Side-chain recognition at the surface of anaphase-promoting complex subunit 10

A glutamine on a strand of the target holds out an amide that can both donate and accept hydrogen bonds, and polar side chains from the binder's second and third helices gather around it. The target is anaphase-promoting complex subunit 10 from Wallemia, possibly a single domain of it, and the binder is a helical miniprotein of 73 residues. All structures and outcomes here are computed, so each verdict rests on a predicted complex and none on an assay.

Target sequence: MGKSNLSSIAQWSVSSFKEGNGLECLMDPNVDTVWQSDGPQPHLITLQFTRRVSVNQVSIYFDHALDDSYTPKTFSIRAGTYLGDLQEIRHIELNQPRGWHHFALDNETRDVSSLTKNLDDSDGLSDEAKPITAFVVQLAILTNHLNGKDSHVRGLAFFAPAE

Starting binder: SEKELVAAMGKLAGAILKLFKEIVKAAGDKEFQAQFDNLERLIKAVDDPTEEDYINIFRMLFNEFEKFAKKNQ

Co-folded model of the target and the binder:
């Protein structure tokens, strides 16, 4: 319980949504509800904060078995001070994901797939890594599995370091 | 002084928020009424805001109003 969920202190927005599957379905902790995009890629989910926050993790719920071609495959985590200065923190590609997936966010780029596949030491955390600070964080869905166009996300949370 | 500037920014932000909420209410747009109510809640929760905080709050206010204006053209 060392991380603080930032969802309740953010203003949320999405680039598009299908009627009945909007932002409320994503903000709902029930992963059976789903936000569905209804527009061009990249599909964007944006959280804006009234105060600068420290962010060290994003958690996203996927279910490839249920969502098939709506399942995101590649996505970018972006952060900045306003919508015009967002910078990519992480670029992530997943293969048939199911369940909650957790990605560390710091001033050095890290990828959960990279940590599980390619680290020589089994993740000696960098003592110099620091959480990002931002007024805006964004999930940008670039591609889907099976060349799908519109995307599903069933849960999304950004976290601040404990205390 | 910086404290006087921050206080003035706070008064301005409050006035802008009030105006936008009145306009959105007059348009009858329930969706944006809820969005501005939520934004008001978030703004009021900021303890001891800095100049940087208010610059960002202004951006959020105007961004949200721009979305409203585009929807209601």
């Amino acid at each position: 319980m060392g991380k603080s969920n930032l969802s309740s202190i953010a203003q949320w927005s999405v680039s598009s949504f299908k009627e009945g599957n909007g932002l409320e379905c994503l903000m709902d902790p029930n992963v059976d509800t789903v936000w569905q995009s209804d527009g061009p890629q990249p599909h964007l989910i944006t959280l804006q904060f009234t105060r600068r926050v420290s962010v060290n993790q994003v958690s996203i719920y996927f279910d490839h078995a249920l969502d098939d071609s709506y399942t995101p495959k590649t996505f970018s985590i972006r952060a900045g001070t306003y919508l015009g200065d967002l910078q990519e923190i992480r670029h992530i590609e997943l293969n048939q994901p199911r369940g909650w997936h957790h990605f560390a966010l710091d001033n050095e780029t890290r990828d959960v797939s990279s940590l599980t596949k390619n680290l020589d030491d089994s993740d000696g955390l960098s003592d110099e890594a620091k959480p990002i600070t931002a007024f805006v964080v964004q999930l940008a869905i670039l591609t889907n599995h099976l060349n799908g166009k519109d995307s599903h996300v069933r849960g999304l949370a950004f976290f601040a370091p404990a205390e | 002084s910086e404290k006087e500037l921050v206080a003035a920014m706070g008064k301005l932000a409050g006035a802008i928020l009030k105006l936008f909420k009145e306009i959105v209410k007059a348009a009858g747009d329930k969706e944006f009424q809820a969005q501005f109510d939520n934004l008001e809640r978030l703004i009021k929760a900021v303890d001891d805001p800095t100049e940087e905080d208010y610059i960002n709050i202004f951006r959020m206010l105007f961004n949200e109003f721009e979305k409203f204006a585009k929807k209601n053209q």

The glutamine is target Q11. Beside it, binder L42 lies against target I9 and A10, while helix 3 crosses target Q48, F49, T50 and F135 and brings acidic side chains to target R51 and R52. Every replacement is made in the binder, and each mutant is compared with the parent sequence, meaning the best design up to that point.

(1) For V46N, predicted binding to the target is higher. The loop valine rests against target T50, whereas asparagine hydrogen-bonds to that residue's backbone. Target R51 loses its backbone hydrogen bonds with binder D47 and D48, and its salt bridge with binder D53 becomes a packing contact. A polar side chain may suit this stretch of backbone, although so much shifts that the cause is uncertain. V46N enters the parent sequence.

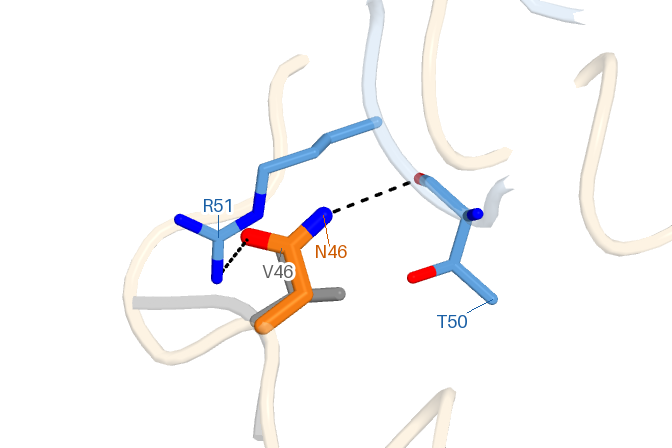
V46N beside target T50 and R51, with the old side chain gray, the new one orange and target residues blue, as in all close-ups. In every panel, a dashed line is a polar contact in that particular model; the text goes by what most predictions agree on, which may be fewer bonds.

(2) Taken on its own, N38T appears binding-neutral in the prediction. The asparagine on helix 2 hydrogen-bonds to target Q11, and the shorter threonine makes no lasting contact. Q11 has other partners, which may make this one dispensable. N38 stays.

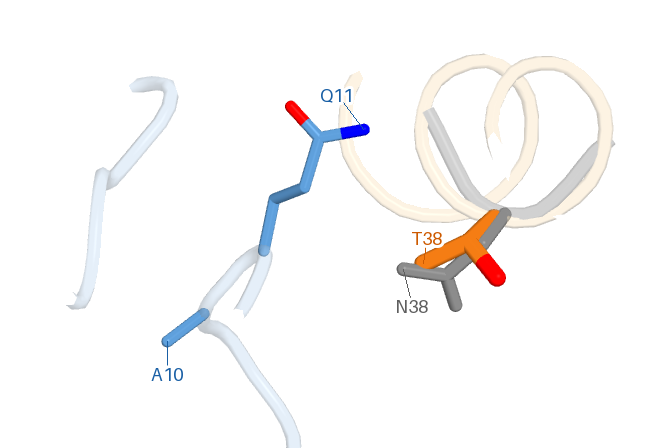
N38T with target A10 and Q11.

(3) Carrying D53H, the binder is predicted to be far weaker than the parent sequence. The aspartate on helix 3 lies against target R51; histidine does too, and also reaches target F135. These contacts do not explain the drop. Plausibly a negative charge matters near target R51 and R52 even without a salt bridge, or the ring is too bulky. D53 is retained.

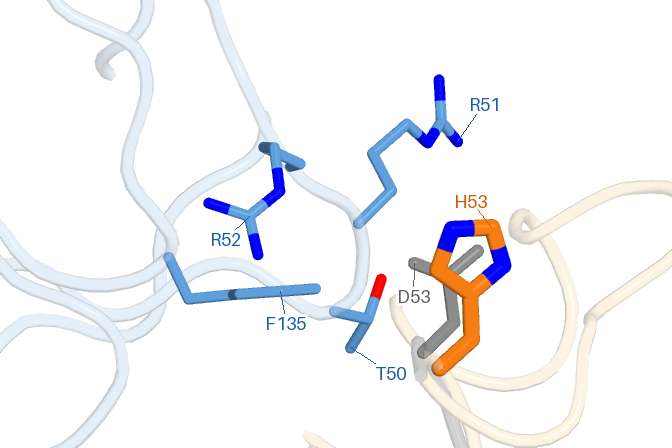
D53H among target T50, R51, R52 and F135.

(4) For A45G+I57T, computed binding is steady. At the end of helix 2, alanine has no regular partner and glycine only grazes target R51. On helix 3, threonine keeps little of the isoleucine's packing against target T50, and binder N46 loses its hydrogen bond to the T50 backbone. Neither interaction seems essential in this setting. The pair is not adopted.

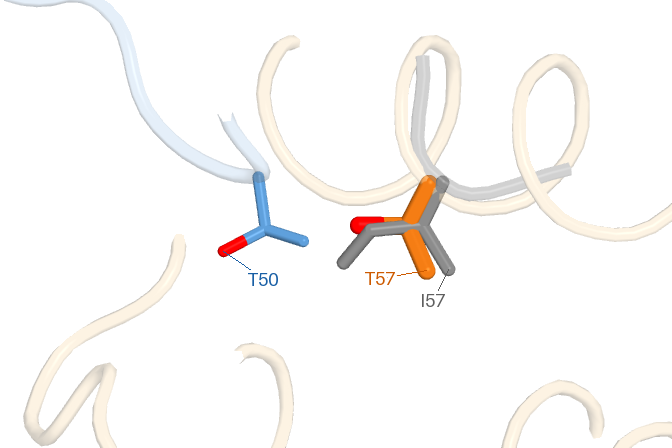
I57T next to target T50.

(5) Taken on its own, L39T appears to leave predicted binding unchanged. The leucine on helix 2 only brushes target Q11, while the threonine hydroxyl hydrogen-bonds to it. Binder M60 gains contact with Q11 but leaves target F49, and binder N56 loses its hydrogen bond to the F49 backbone. The gains and losses may cancel, and L39 stays.

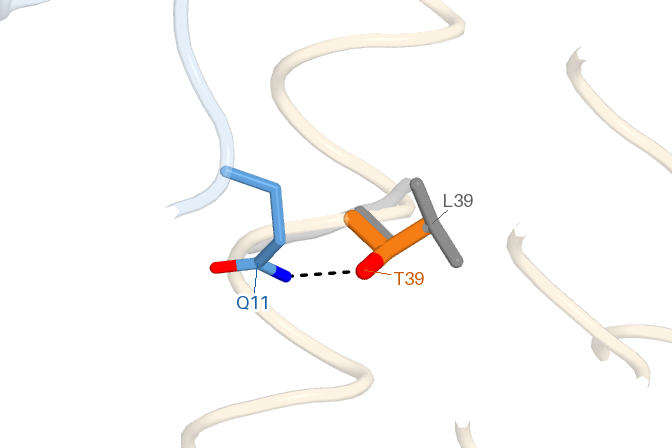
L39T next to target Q11.

(6) Carrying R59G, the binder is expected to bind much as the parent sequence does. The arginine on helix 3 lies against the ring of target Y82, and glycine, having no side chain, gives up that contact. Arginine often pairs well with aromatic rings, but here it seems to add little. The replacement is set aside.

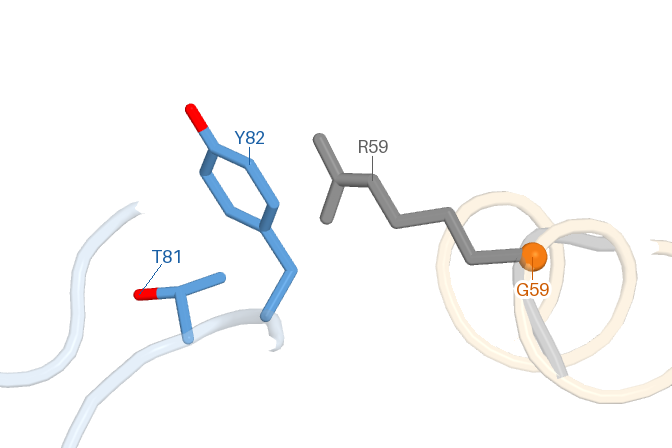
R59G near target T81 and Y82.

(7) For L42Y, predicted binding is far lower. The leucine on helix 2 fits against target I9, A10 and Q11, and with tyrosine the complex has no reliably predicted arrangement. There are thus no new contacts to interpret, but a likely inference is that a long, rigid ring with a polar tip cannot occupy the space that leucine fills. L42 is retained.

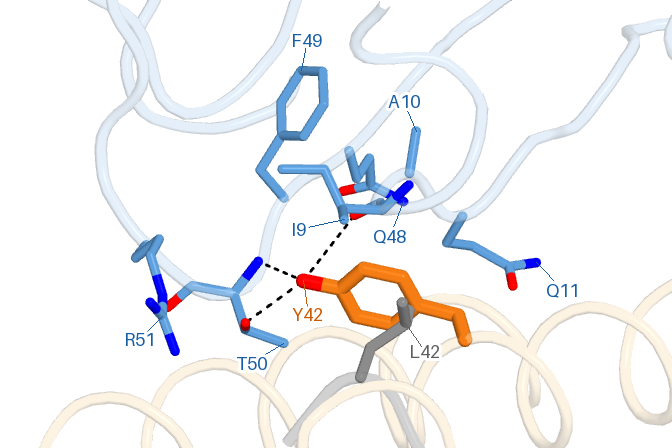
L42Y among target I9, A10, Q11, Q48, F49, T50 and R51.

(8) Taken on its own, N56S appears to favor binding in the model. Both side chains, on helix 3, hydrogen-bond to the backbone of target F49 and lie against target F135. The new contacts arise elsewhere, as binder D53 meets target T50 and binder M60 meets target Q11. The smaller serine may let the helix settle closer. N56S joins V46N in the parent sequence.

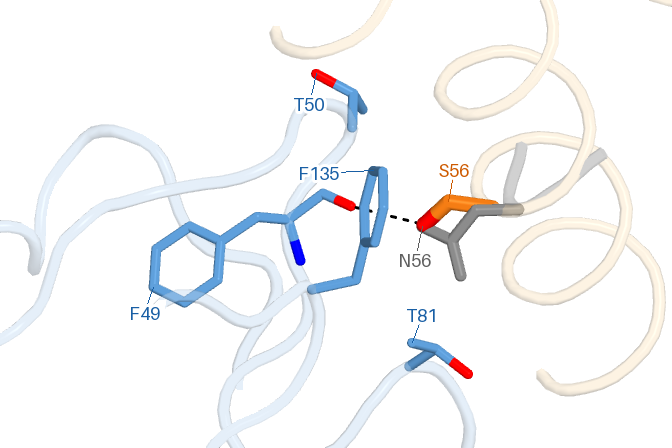
N56S with target F49, T50, T81 and F135.

(9) Carrying N38V+L42R, the binder is predicted to be far weaker than the parent sequence. Valine cannot reproduce the asparagine's hydrogen bond to target Q11, and arginine puts a long, charged chain where leucine meets target I9, A10 and Q11. No dependable docking emerges. Mutants 2 and 7 cast suspicion on position 42, but neither of these replacements is tested alone. Both are discarded.

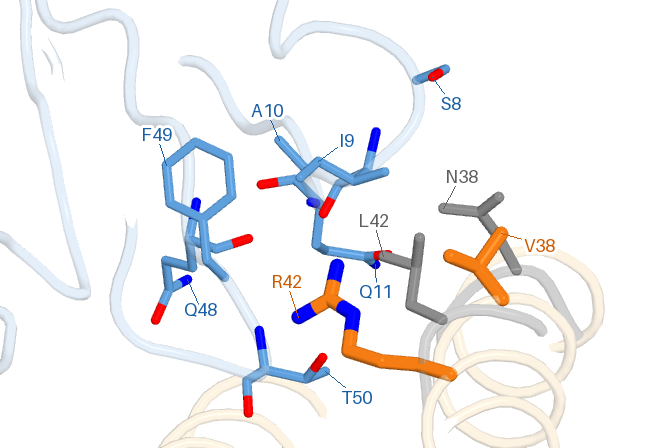
N38V+L42R laid onto the earlier design's pose, with target S8, I9, A10, Q11, Q48, F49 and T50.

(10) For R41T, modelled binding holds steady. The arginine reaches from helix 2 to hydrogen-bond with the backbone of target S8, and threonine finds no consistent partner. A bond made by a flexible chain to a loop may be worth little when water can take its place. R41 stays.

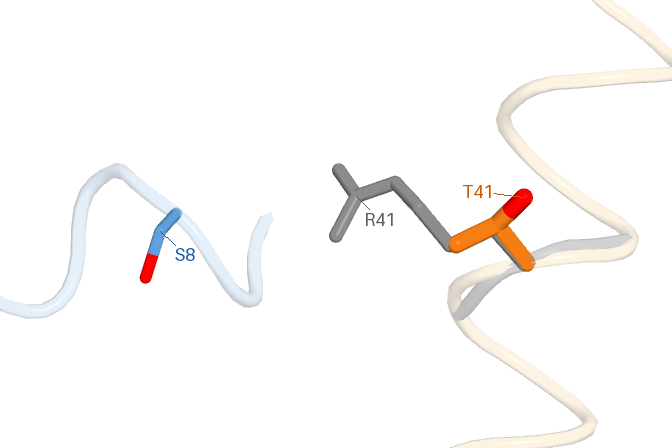
R41T near target S8.

(11) Taken together, Q35L+L42Y appear to disfavor binding strongly in the prediction. Leucine removes the helix 2 amide that hydrogen-bonds to target Q11, and tyrosine again replaces the leucine against target I9, A10 and Q11. The binder cannot be placed with confidence. L42Y alone has this effect on an earlier parent sequence, so the effect of Q35L remains unknown. Neither is kept.

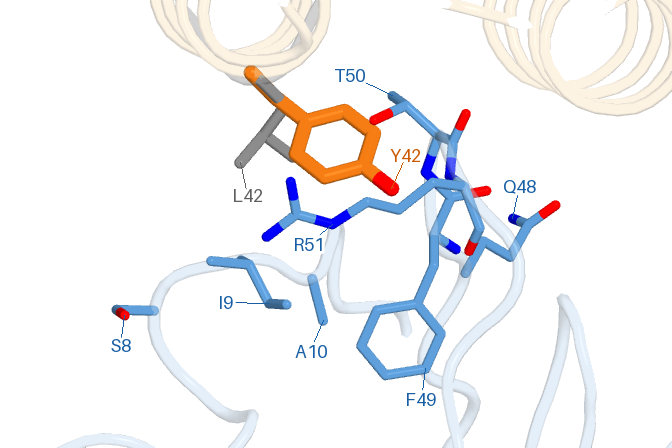
L42Y laid onto the earlier design's pose, with target S8, I9, A10, Q48, F49, T50 and R51.

(12) Carrying R59S, the binder is computed to be no different in strength from the parent sequence. Serine only skims target Y82, which arginine rests against. As with glycine, giving up this packing has no evident cost. The parent sequence is unchanged.

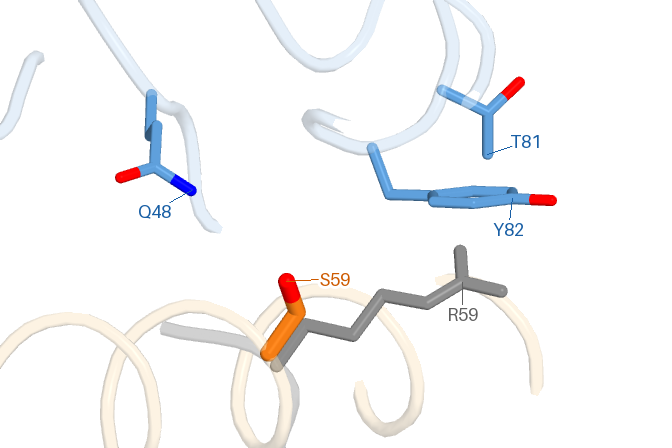
R59S near target Q48, T81 and Y82.

(13) For I57S, predicted binding is steady. Serine scarcely reaches target T50, and that residue also loses its hydrogen bond with binder N46 and its packing with binder D53. Binder L39 meanwhile closes on target Q11, perhaps in compensation. The result echoes mutant 4 and suggests that the hydrogen bond alone is not the whole benefit of V46N. I57 stays.

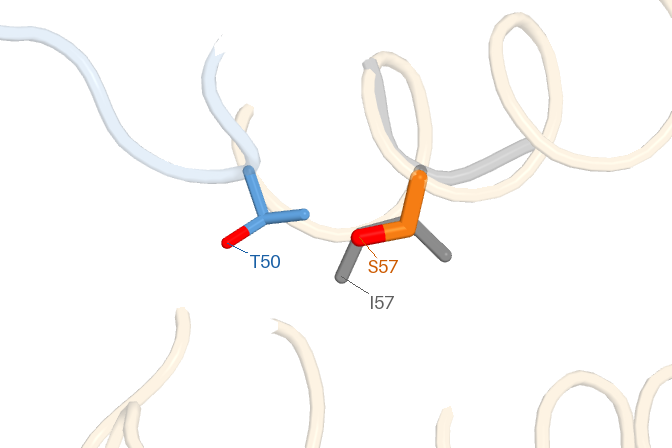
I57S next to target T50.

(14) Taken together, R59H+K67M appear to favor binding in the model. Histidine preserves the arginine's contact with target Y82, and farther along helix 3, methionine packs against target S13, which lysine hardly reaches. Target Q11 gains a hydrogen bond with binder E64 and loses one with binder Q35. The added packing may help, as may shedding positive charge opposite a site that bears arginines, but the credit cannot be divided. Both replacements enter the parent sequence.

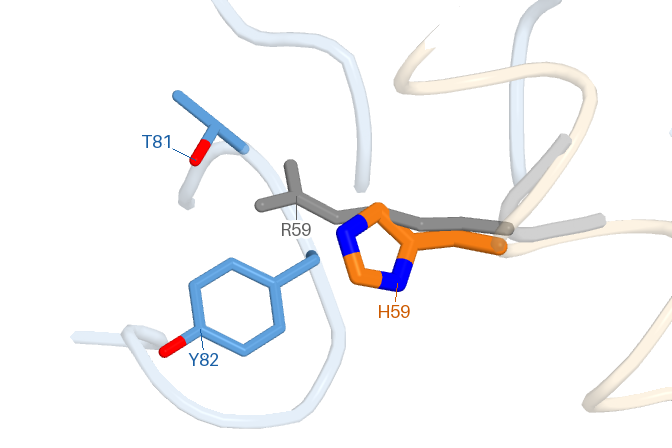
R59H near target T81 and Y82.

(15) Carrying E31M+M67L, the binder is expected to match the parent sequence. On helix 2, methionine lies against target F17 just as glutamate does, while the shorter leucine at position 67 largely withdraws from target S13. Either both changes matter little or a better nonpolar match to F17 offsets the lost packing. The pair is not adopted.

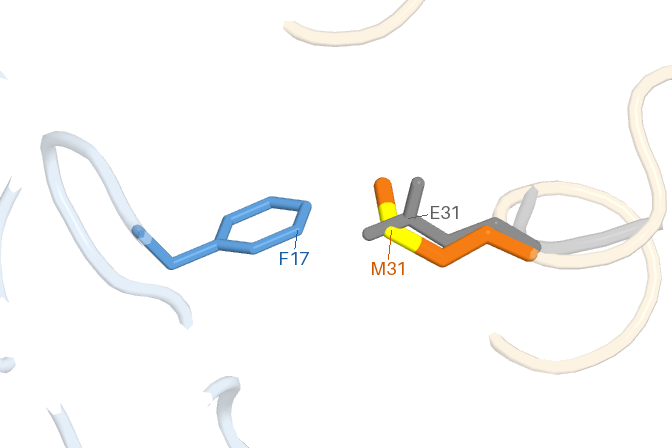
E31M next to target F17.

(16) For E52D, computed binding is steady. Near the start of helix 3, both acids form a salt bridge with target R52 and lie against target F135. The site evidently accommodates either length, although the need for the charge itself is untested. E52 stays.

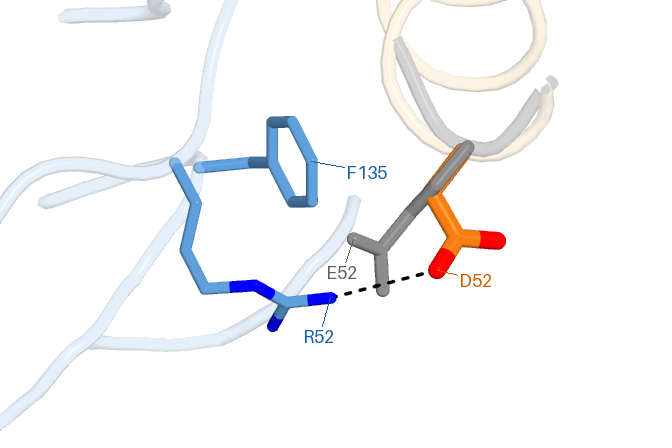
E52D with target R52 and F135.

(17) Taken on its own, S56A appears binding-neutral in the model. Alanine keeps the contact with target F135 but has no hydroxyl to offer the backbone of target F49. Since asparagine makes that hydrogen bond and fares worse than serine, while alanine lacks it and fares as well, small size is probably what this position rewards. S56 stays.

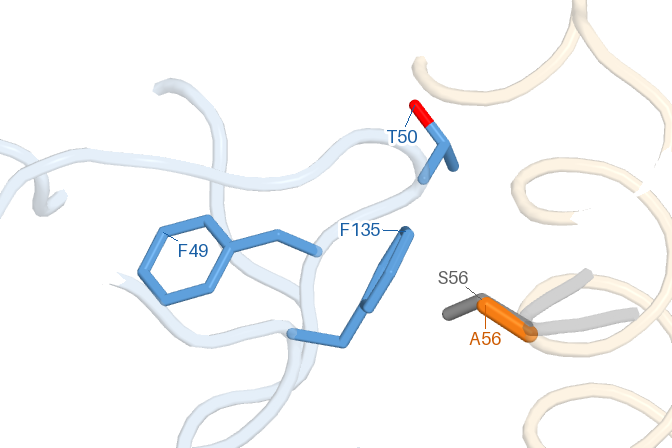
S56A with target F49, T50 and F135.

(18) Carrying H59F, the binder is predicted to be about as strong as the parent sequence. Phenylalanine packs against target Y82 as histidine does, so a more hydrophobic ring brings no apparent benefit. H59 stays.

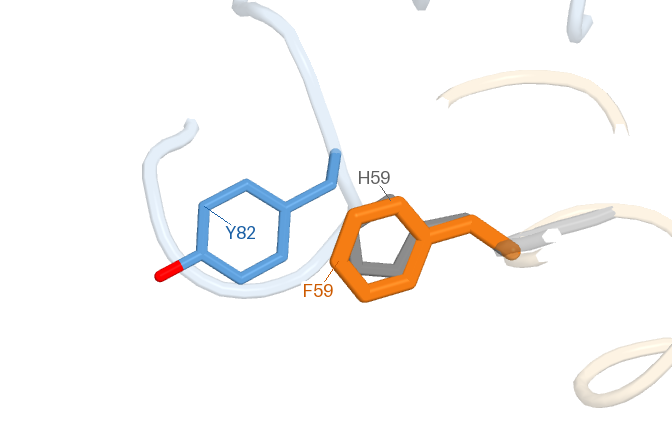
H59F next to target Y82.

(19) For T50D, a replacement in the binder's own loop before helix 3, predicted binding is steady. Neither threonine nor aspartate holds any contact with the target, and the added negative charge is presumably too remote to matter. The binder keeps its threonine.

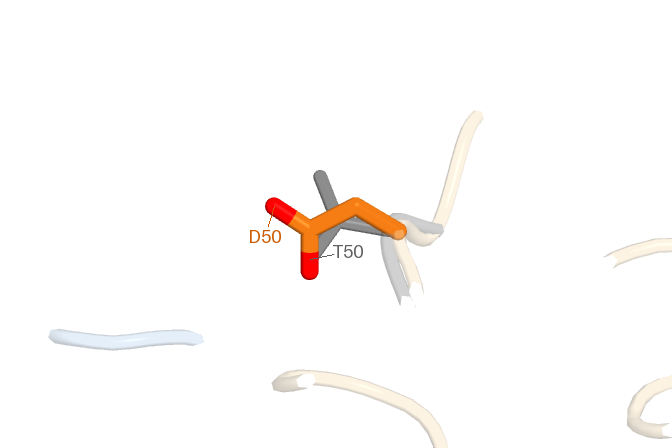
T50D in the binder, with no target residue close enough to be drawn.

The best design overall is mutant 14, which carries V46N+N56S+R59H+K67M. It is predicted to bind far better than the starting design, and its interface is modelled with confidence.

Final binder: SEKELVAAMGKLAGAILKLFKEIVKAAGDKEFQAQFDNLERLIKANDDPTEEDYISIFHMLFNEFEMFAKKNQ

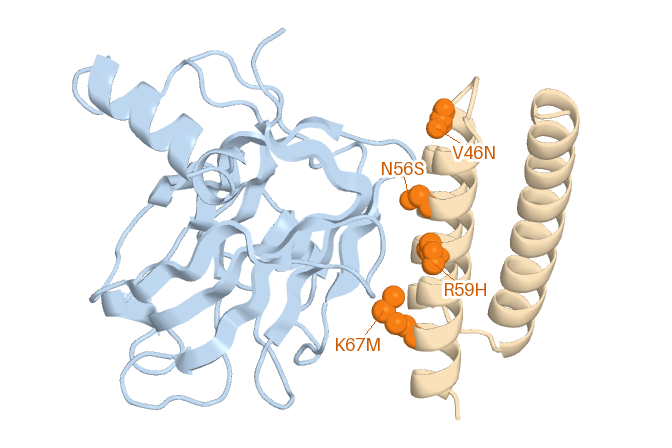
The whole final complex, with the target pale blue, the binder pale orange and the side chains that differ from the start as orange spheres.

The predictions favor a binder that presents leucine at position 42 to target I9, A10 and Q11, aspartate at 53 beside target R51, and a small residue, serine or alanine, at 56 against target F49 and F135. They prefer asparagine to valine at 46, beside the backbone of target T50, and they favor histidine at 59 together with methionine at 67, facing target Y82 and S13. Either acid serves at 52, opposite target R52. Binder Q35, M60, N63 and E64 also contact the strands bearing target Q11 and Q48, but none is tested alone.

Positions 38, 39, 41, 57 and 59 tolerate smaller side chains, and an extra hydrogen bond or a more hydrophobic ring brings no assured gain in predicted binding. The choices to avoid are tyrosine at 42, probably arginine there as well, and histidine in place of the aspartate at 53.